# Minibinder design against a PadR-domain transcription regulator

The target is the transcription regulator PadR N-terminal domain-containing protein from the DPANN group.

Target sequence: MSVKRGVELGALQTQVLWLLGKKPSHGYELMKELNAIKKTKVTQGTLYPLLAKLEAAGFVKGERKGARNKRVYSLTPKGKAVMRESCAEFVKLFSGIISDFKCTSCGCSE

Starting binder: SKDAKRFIELYRKLEEGKLSVKEMREIIMLFWKLMLNILKNDEAKSMAEFFLKSMKSANDEFVKDQFEIAKSAIRQLAKKMLN

Co-folded model of the target and the binder:
Amino acid sequence: MSVKRGVELGALQTQVLWLLGKKPSHGYELMKELNAIKKTKVTQGTLYPLLAKLEAAGFVKGERKGARNKRVYSLTPKGKAVMRESCAEFVKLFSGIISDFKCTSCGCSE
Amino acid sequence: SKDAKRFIELYRKLEEGKLSVKEMREIIMLFWKLMLNILKNDEAKSMAEFFLKSMKSANDEFVKDQFEIAKSAIRQLAKKMLN
Repeated sequence: MSVKRGVELGALQTQVLWLLGKKPSHGYELMKELNAIKKTKVTQGTLYPLLAKLEAAGFVKGERKGARNKRVYSLTPKGKAVMRESCAEFVKLFSGIISDFKCTSCGCSE
Repeated sequence: SKDAKRFIELYRKLEEGKLSVKEMREIIMLFWKLMLNILKNDEAKSMAEFFLKSMKSANDEFVKDQFEIAKSAIRQLAKKMLN
């Protein structure tokens, strides 16, 4: 990895980190949760490479736990910081939209 | 609207420093619900829907954390609605 790369996360990466910040989860459990919320289906072929990427970046940790030795994913301290920064960036974008609200409303009736 | 009235009611409690964690969760969810009426971009709508739906099951410490992140945007929306 290049030292010059900043932390840039897409919407799905942020959503994964957000859900893991809520609670540690198995990969399958996380996929079910995403698909219960999102309109676009998240598949194993999309989710597991993403989790591997986040783990390699040091944002997520996978540990085998429990009687069935299943892999449970959780946020690292670095991952929590990155998740908070990503959420804050989305809030900034929405703040810009709010700022323009009167100017873009068709009737200003809202 | 009913959601707008409740949001403003909670906003006033926010400025008085009187929000409980239950009320923090409620104002965050109302914020995202109201934002869905404003947002036009599909990706922005998808994120707002995600936050709205997933916030219901968040524990209290996570709610407090998310409230601090969203607080300034909540104030901004409330002030626009009151003008």

Nothing here has been tested in an assay, and all structures and effects on binding are model predictions.

## The target's W18 and the binder's helix 4

Note on F50I with A70G: predicted binding goes down, so the starting design remains the parent. In binder helix 3, F50 lies against target Q15, W18, L19 and I37. Isoleucine keeps the others but loses W18, as do binder S54 and M55. In helix 4, position 70 only grazes target V91 either way. The missing aromatic ring is a plausible cause, though glycine may also loosen its helix.

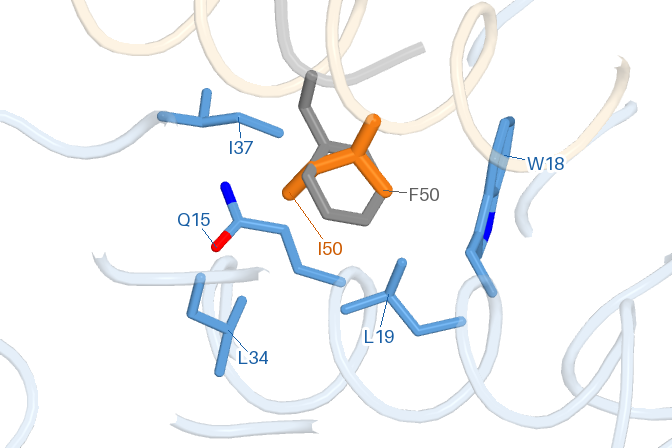
F50I near target Q15, W18, L19 and I37, with the old side chain gray, the new one orange and target residues blue. Here and below, any dashes link polar atoms that lie close in one sampled model; the text goes by what most predictions agree on, which may be fewer bonds.

The thing to know about A70I with N83H is that the pair strengthens the predicted interaction, and this variant becomes the parent. I70 offers more hydrophobic surface near target V91, yet still only brushes it. At the binder's C-terminus, N83 has no lasting partner, while histidine lightly meets target K102. Such faint contacts do not explain the gain or show which change supplies it.

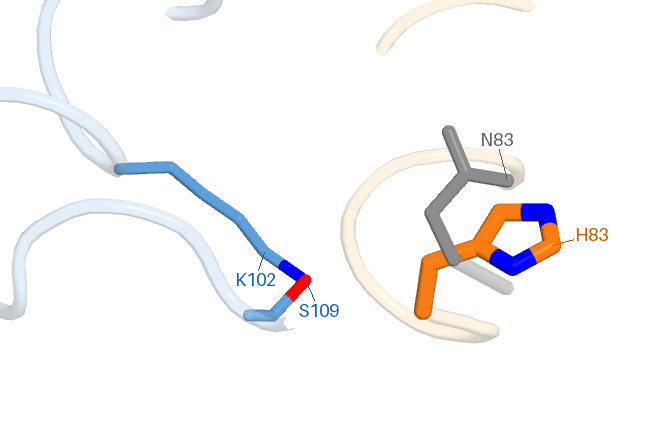
N83H beside target K102 and S109.

Per the model, I69Y with Q76F probably lowers affinity sharply, and neither is kept. Both lie in binder helix 4. I69 rests against target R84, C87 and A88, and tyrosine loses A88. Q76 hydrogen-bonds to the side chain and backbone of target S95. Phenylalanine lies along target S95, I98 and S99 but cannot form those bonds, so the aromatic rings may be replacing better-matched groups.

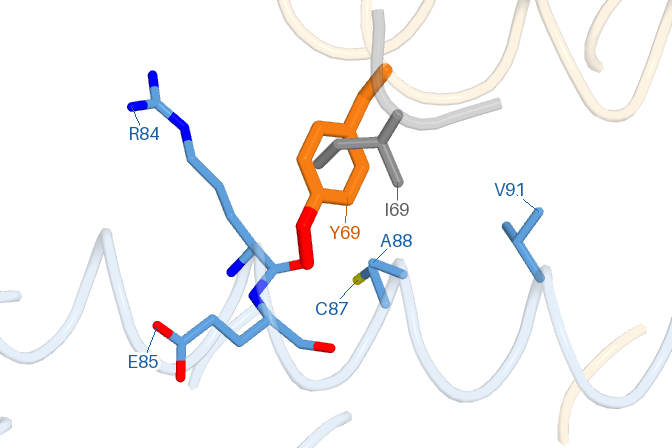
I69Y among target R84, C87, A88 and V91.

## The binder's helices 2 and 3

From what the model says, N37M with A44M likely enhances binding, and both pass into the parent. Position 37, in binder helix 2, has no persistent target contact before or after. In helix 3, A44 hardly reaches target F94, whereas methionine settles against L93, F94 and I97. Binder A48 also gains contact with target F94. The long, flexible side chain appears to fill a hydrophobic space, although the pair does not isolate its effect.

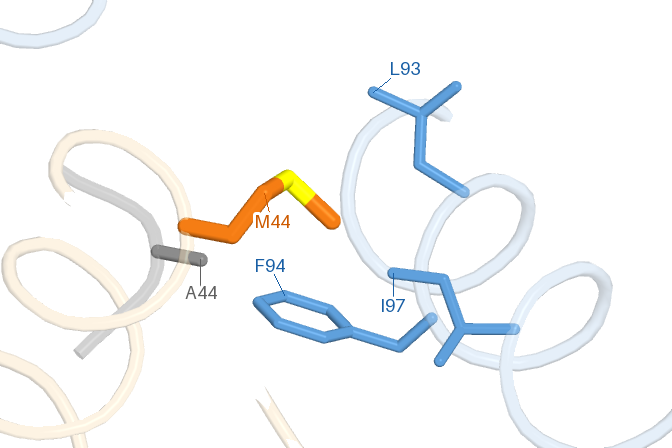
A44M facing target L93, F94 and I97.

According to the prediction, M47V with K80I makes the binder worse at holding the target, so the parent stands. Binder M47 spans target A11, T14, Q15 and F90, but the shorter valine reaches only F90. Late in helix 4, K80 hydrogen-bonds to the backbone of target S99 and F101, while isoleucine merely leans on I98. Lost reach and lost hydrogen bonds could each contribute.

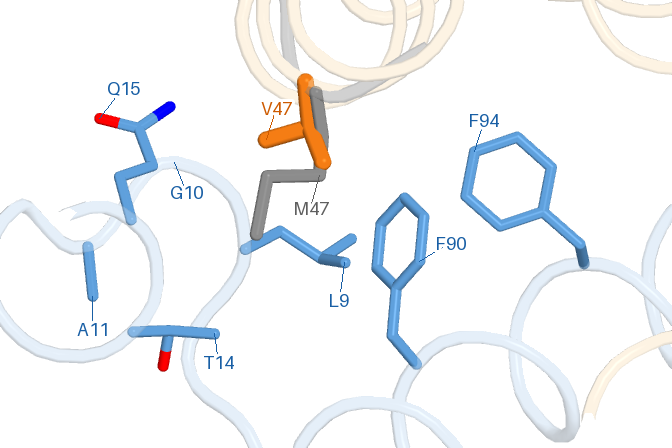
M47V near target A11, T14, Q15 and F90.

Under F51M with F62Y, modelled binding is much worse, and both are dropped. Binder F51 contacts target W18 and C87, and methionine retains only W18. In helix 4, F62 meets target W18, G21, K22 and M83, while tyrosine keeps only G21 and K22. Binder S54 and M55 also leave target W18, though M47 gains it. The cluster around this tryptophan seems sensitive to side-chain shape.

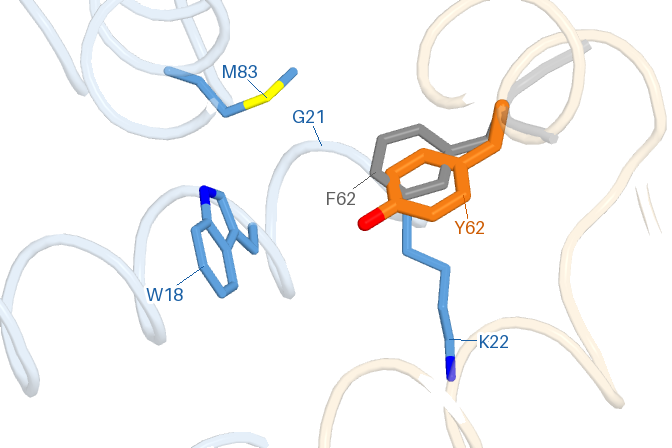
F62Y beside target W18, G21, K22 and M83.

Note on W32E: predicted binding goes up, and the change joins the parent. In binder helix 2, W32 lies against target F94, which glutamate only skims. Binder F31 now meets target F94, I38 meets target I97, and E43 hydrogen-bonds to the backbone of target A11. Meanwhile, binder S54 and Q66 lose their hydrogen bonds to target K22 and W18. Glutamate is no natural partner for phenylalanine, so the benefit may come from removing bulk and letting neighbors settle.

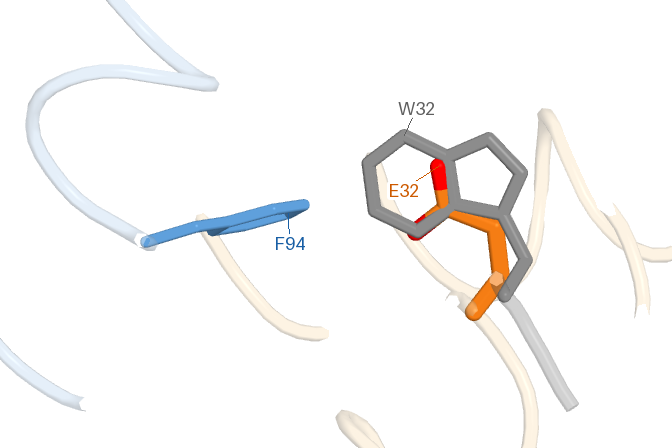
W32E next to target F94.

## The target's C-terminal region

The thing to know about A4K with R25K is that the pair leaves the predicted interaction about where it was, and the parent is retained. In binder helix 1, A4 grazes target C108, while lysine hydrogen-bonds to target S109. Position 25, in helix 2, stays clear of the target. A bond to this probably flexible tail may be worth little, and contacts elsewhere are both gained and lost.

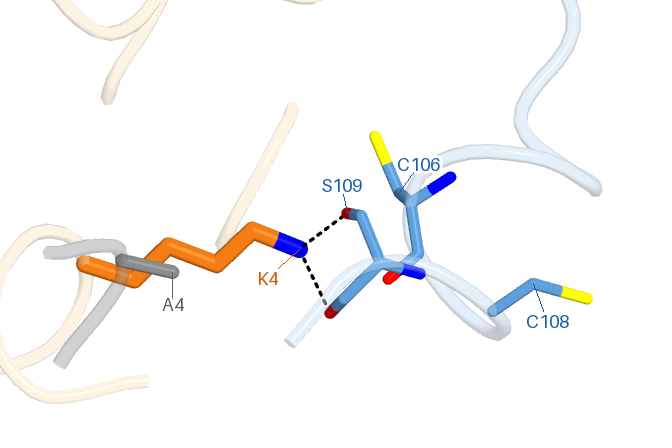
A4K near target C106, C108 and S109.

Per the model, A48E with Q76S probably lowers affinity a great deal, and the variant is set aside. Binder position 48 still contacts target F94, but now brings a charge into a hydrophobic patch, and binder L39 loses its own contact there. Serine at 76 is polar but apparently too short: the hydrogen bonds to target S95 vanish, leaving a faint touch on I98. Either change could be costly.

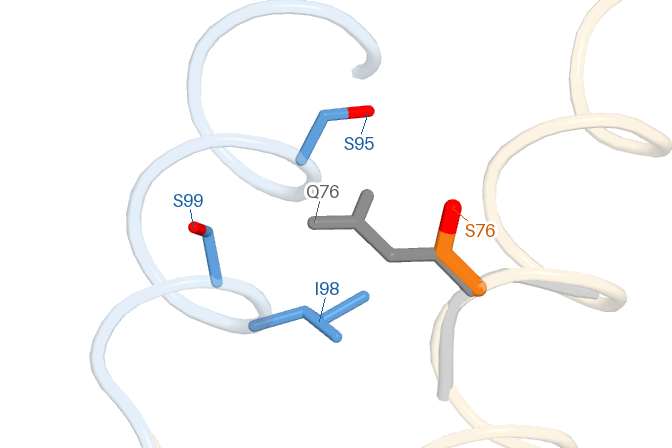
Q76S facing target S95, I98 and S99.

## Binder helix 4 and the rim of helix 2

From what the model says, F62G likely diminishes binding severely, so F62 stays. The binder's ring covers target W18, G21 and K22, whereas glycine scarcely reaches W18. This single change shows that the position matters in the prediction, presumably through the ring's close fit, with added backbone flexibility a possible further cost.

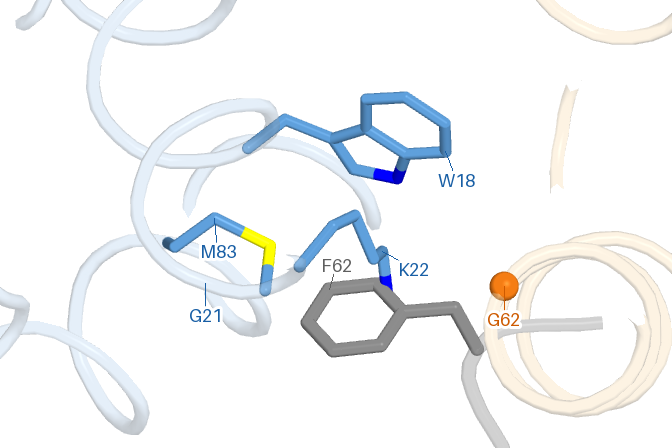
F62G beside target W18, G21, K22 and M83.

According to the prediction, M37G makes the binder no better or worse at holding the target, and the parent keeps methionine. Binder M37 now brushes target G107 and C108. Glycine makes no lasting contact, and binder I38 loses target I97. This tolerance suggests that A44M supplied the earlier gain it shared with N37M.

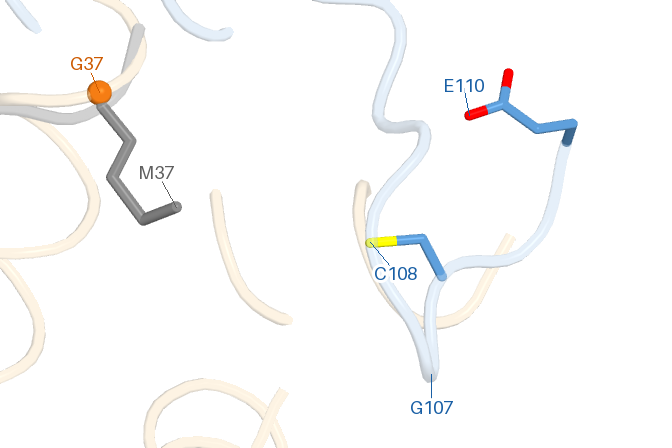
M37G near target G107, C108 and E110.

Under F62G with V63P, predicted binding is far worse, and the pair is discarded. The model cannot place this binder reliably, so its contacts cannot be read. In the parent, V63 has no regular target partner. Proline lacks the backbone NH used in helical hydrogen bonding and may disturb helix 4, but removing F62 is already very costly alone.

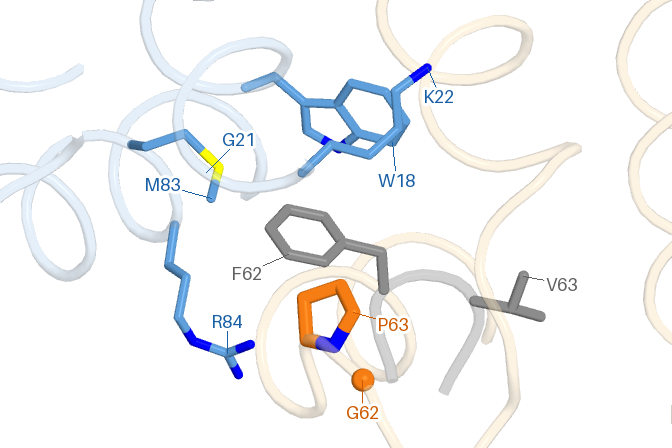
F62G and V63P, with the variant laid onto the parent's pose, near target W18, G21, K22 and M83.

Note on V63P with A73V: predicted binding goes down steeply, and the parent is unchanged. Binder P63 grazes target K22. Further along helix 4, A73 lightly touches target V91, S95 and I98, while valine presses against V91. The binder shifts on the target, and its F31 loses target F94 and I98. A distorted helix or crowding at 73 could be responsible.

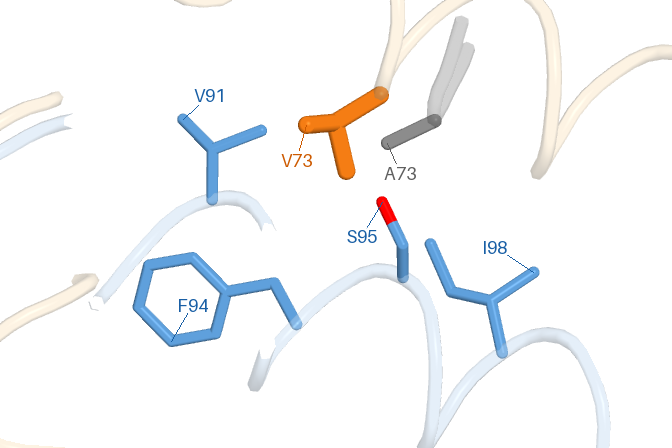
A73V among target V91, F94, S95 and I98.

## Around the target's F94, Q15 and tail

The thing to know about M35F is that it greatly weakens the predicted interaction, so methionine stays. In binder helix 2, M35 lies against target F94 and I98, and phenylalanine adds I97. However, binder I38 loses target I97, L39 loses target F94, and S46 loses its hydrogen bond to target Q15. The rigid ring seems to displace its neighbors where methionine fits among them.

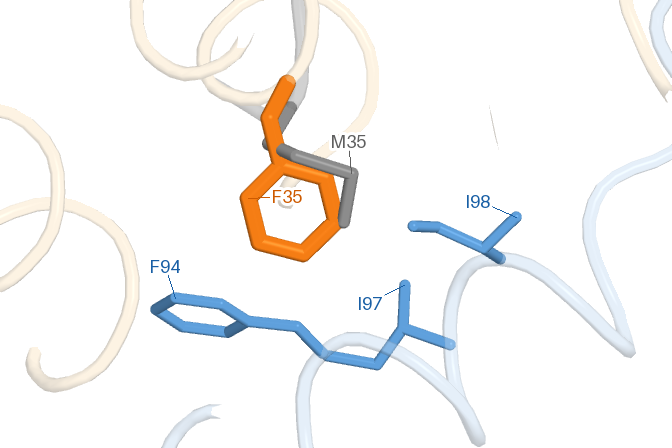
M35F against target F94, I97 and I98.

Per the model, I38L with M44A probably lowers affinity, and neither is carried forward. Binder I38 contacts target I97 and F101, but leucine keeps only F101. Alanine at 44 withdraws from target I97 and only skims F90, L93 and F94. This agrees with the earlier case for M44, though I38L may share the cost.

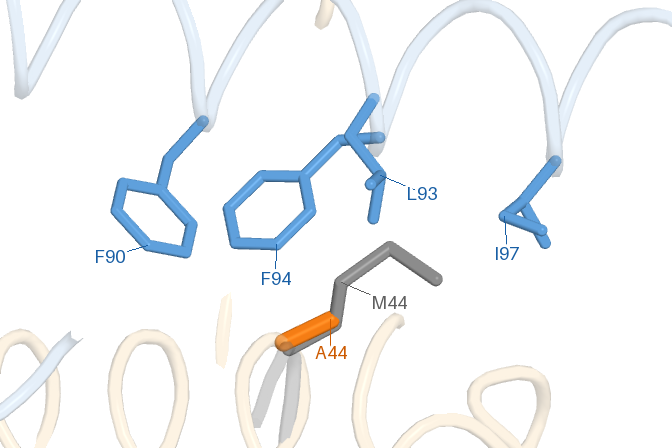
M44A facing target F90, L93, F94 and I97.

From what the model says, S46L likely diminishes binding, so the parent keeps serine. In binder helix 3, S46 hydrogen-bonds to target Q15 and K38. Leucine cannot, and it finds no stable contact in exchange. Binder E43 and K53 also lose their bonds to the target backbone. This polar edge appears to suit a small hydroxyl group.

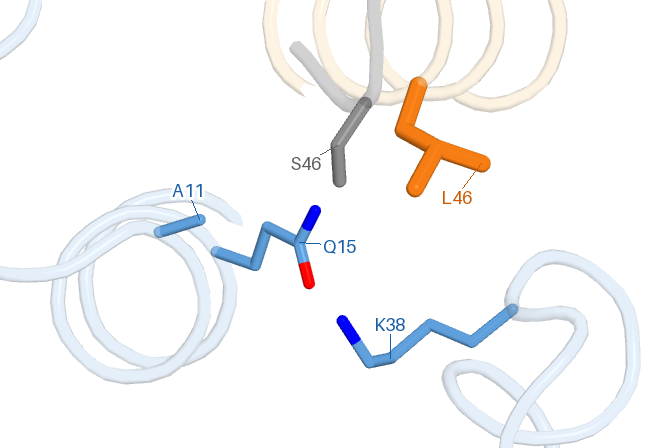
S46L near target A11, Q15 and K38.

According to the prediction, A4K with V63P makes the binder much worse at holding the target, and the variant is dropped. Binder K4 hydrogen-bonds to the backbone of target C108, and P63 rests against target K22. Yet binder F31 loses target I98, and M44 loses target F94. Since A4K appeared harmless alongside R25K and every V63P variant fares very poorly, proline is the likelier cause.

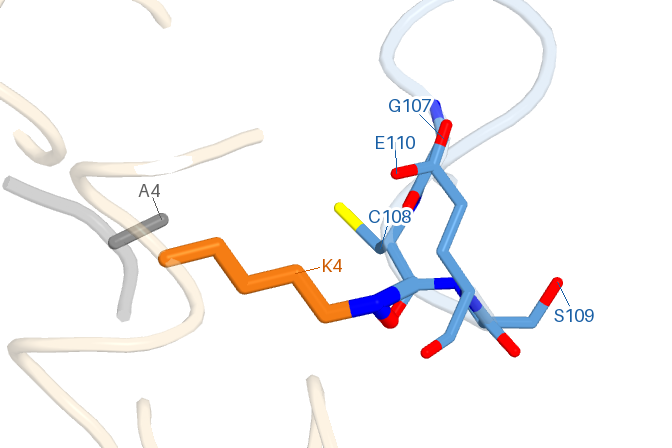
A4K beside target G107, C108, S109 and E110.

Under F50H with K80Q, modelled binding is far worse, and the parent stands. Histidine keeps binder F50's contacts with target Q15, W18, L19 and I37, but puts a polar ring in a largely hydrophobic site. Glutamine at 80 retains target I98 while losing lysine's bonds to the S99 and F101 backbone. Both changes plausibly hurt, and their shares cannot be separated.

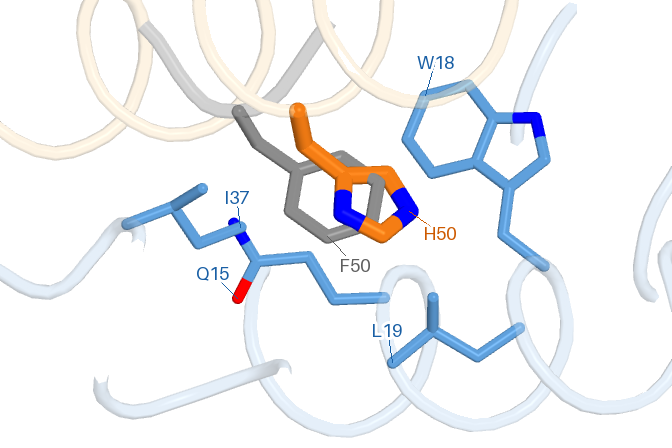
F50H among target Q15, W18, L19 and I37.

## The resulting design

The best design carries W32E, N37M, A44M, A70I and N83H. It is predicted to bind far better than the starting design, with a confidently modelled interface in which binder I70 now sits against target V91.

Final binder: SKDAKRFIELYRKLEEGKLSVKEMREIIMLFEKLMLMILKNDEMKSMAEFFLKSMKSANDEFVKDQFEIIKSAIRQLAKKMLH

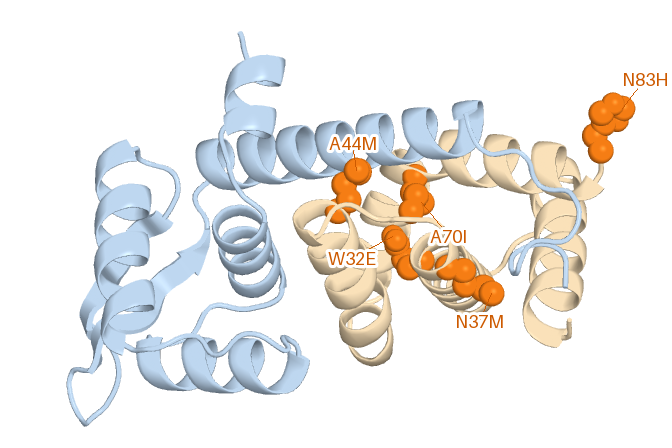
The final complex, with the target pale blue, the binder pale orange and side chains that differ from the start shown as orange spheres.

## What the target wants

The predictions favor well-fitted hydrophobic side chains over two target patches. Around target W18, they favor phenylalanine at binder 62 and, on evidence from paired changes, at 50 and 51. Across target L93, F94, I97 and I98, they favor flexible methionines at binder 35 and 44, supported by F31, I38 and L39, with glutamate preferred to tryptophan at 32. Binder M47 and I69 also seem worth keeping for their reach and fit.

At the edges, the predictions favor specific hydrogen bonds: binder S46 to target Q15 and K38, and probably binder Q76 to target S95 and binder K80 to the target's S99 and F101 backbone. Binder positions 4, 25 and 37 look tolerant of the changes tried.

The predictions disfavor phenylalanine at binder 35, leucine at 46 and glycine at 62. Proline at 63 and a negative charge at 48 are also suspect, though neither is tested alone. Here a new contact often comes at a neighbor's expense, so each change is best judged across the whole interface.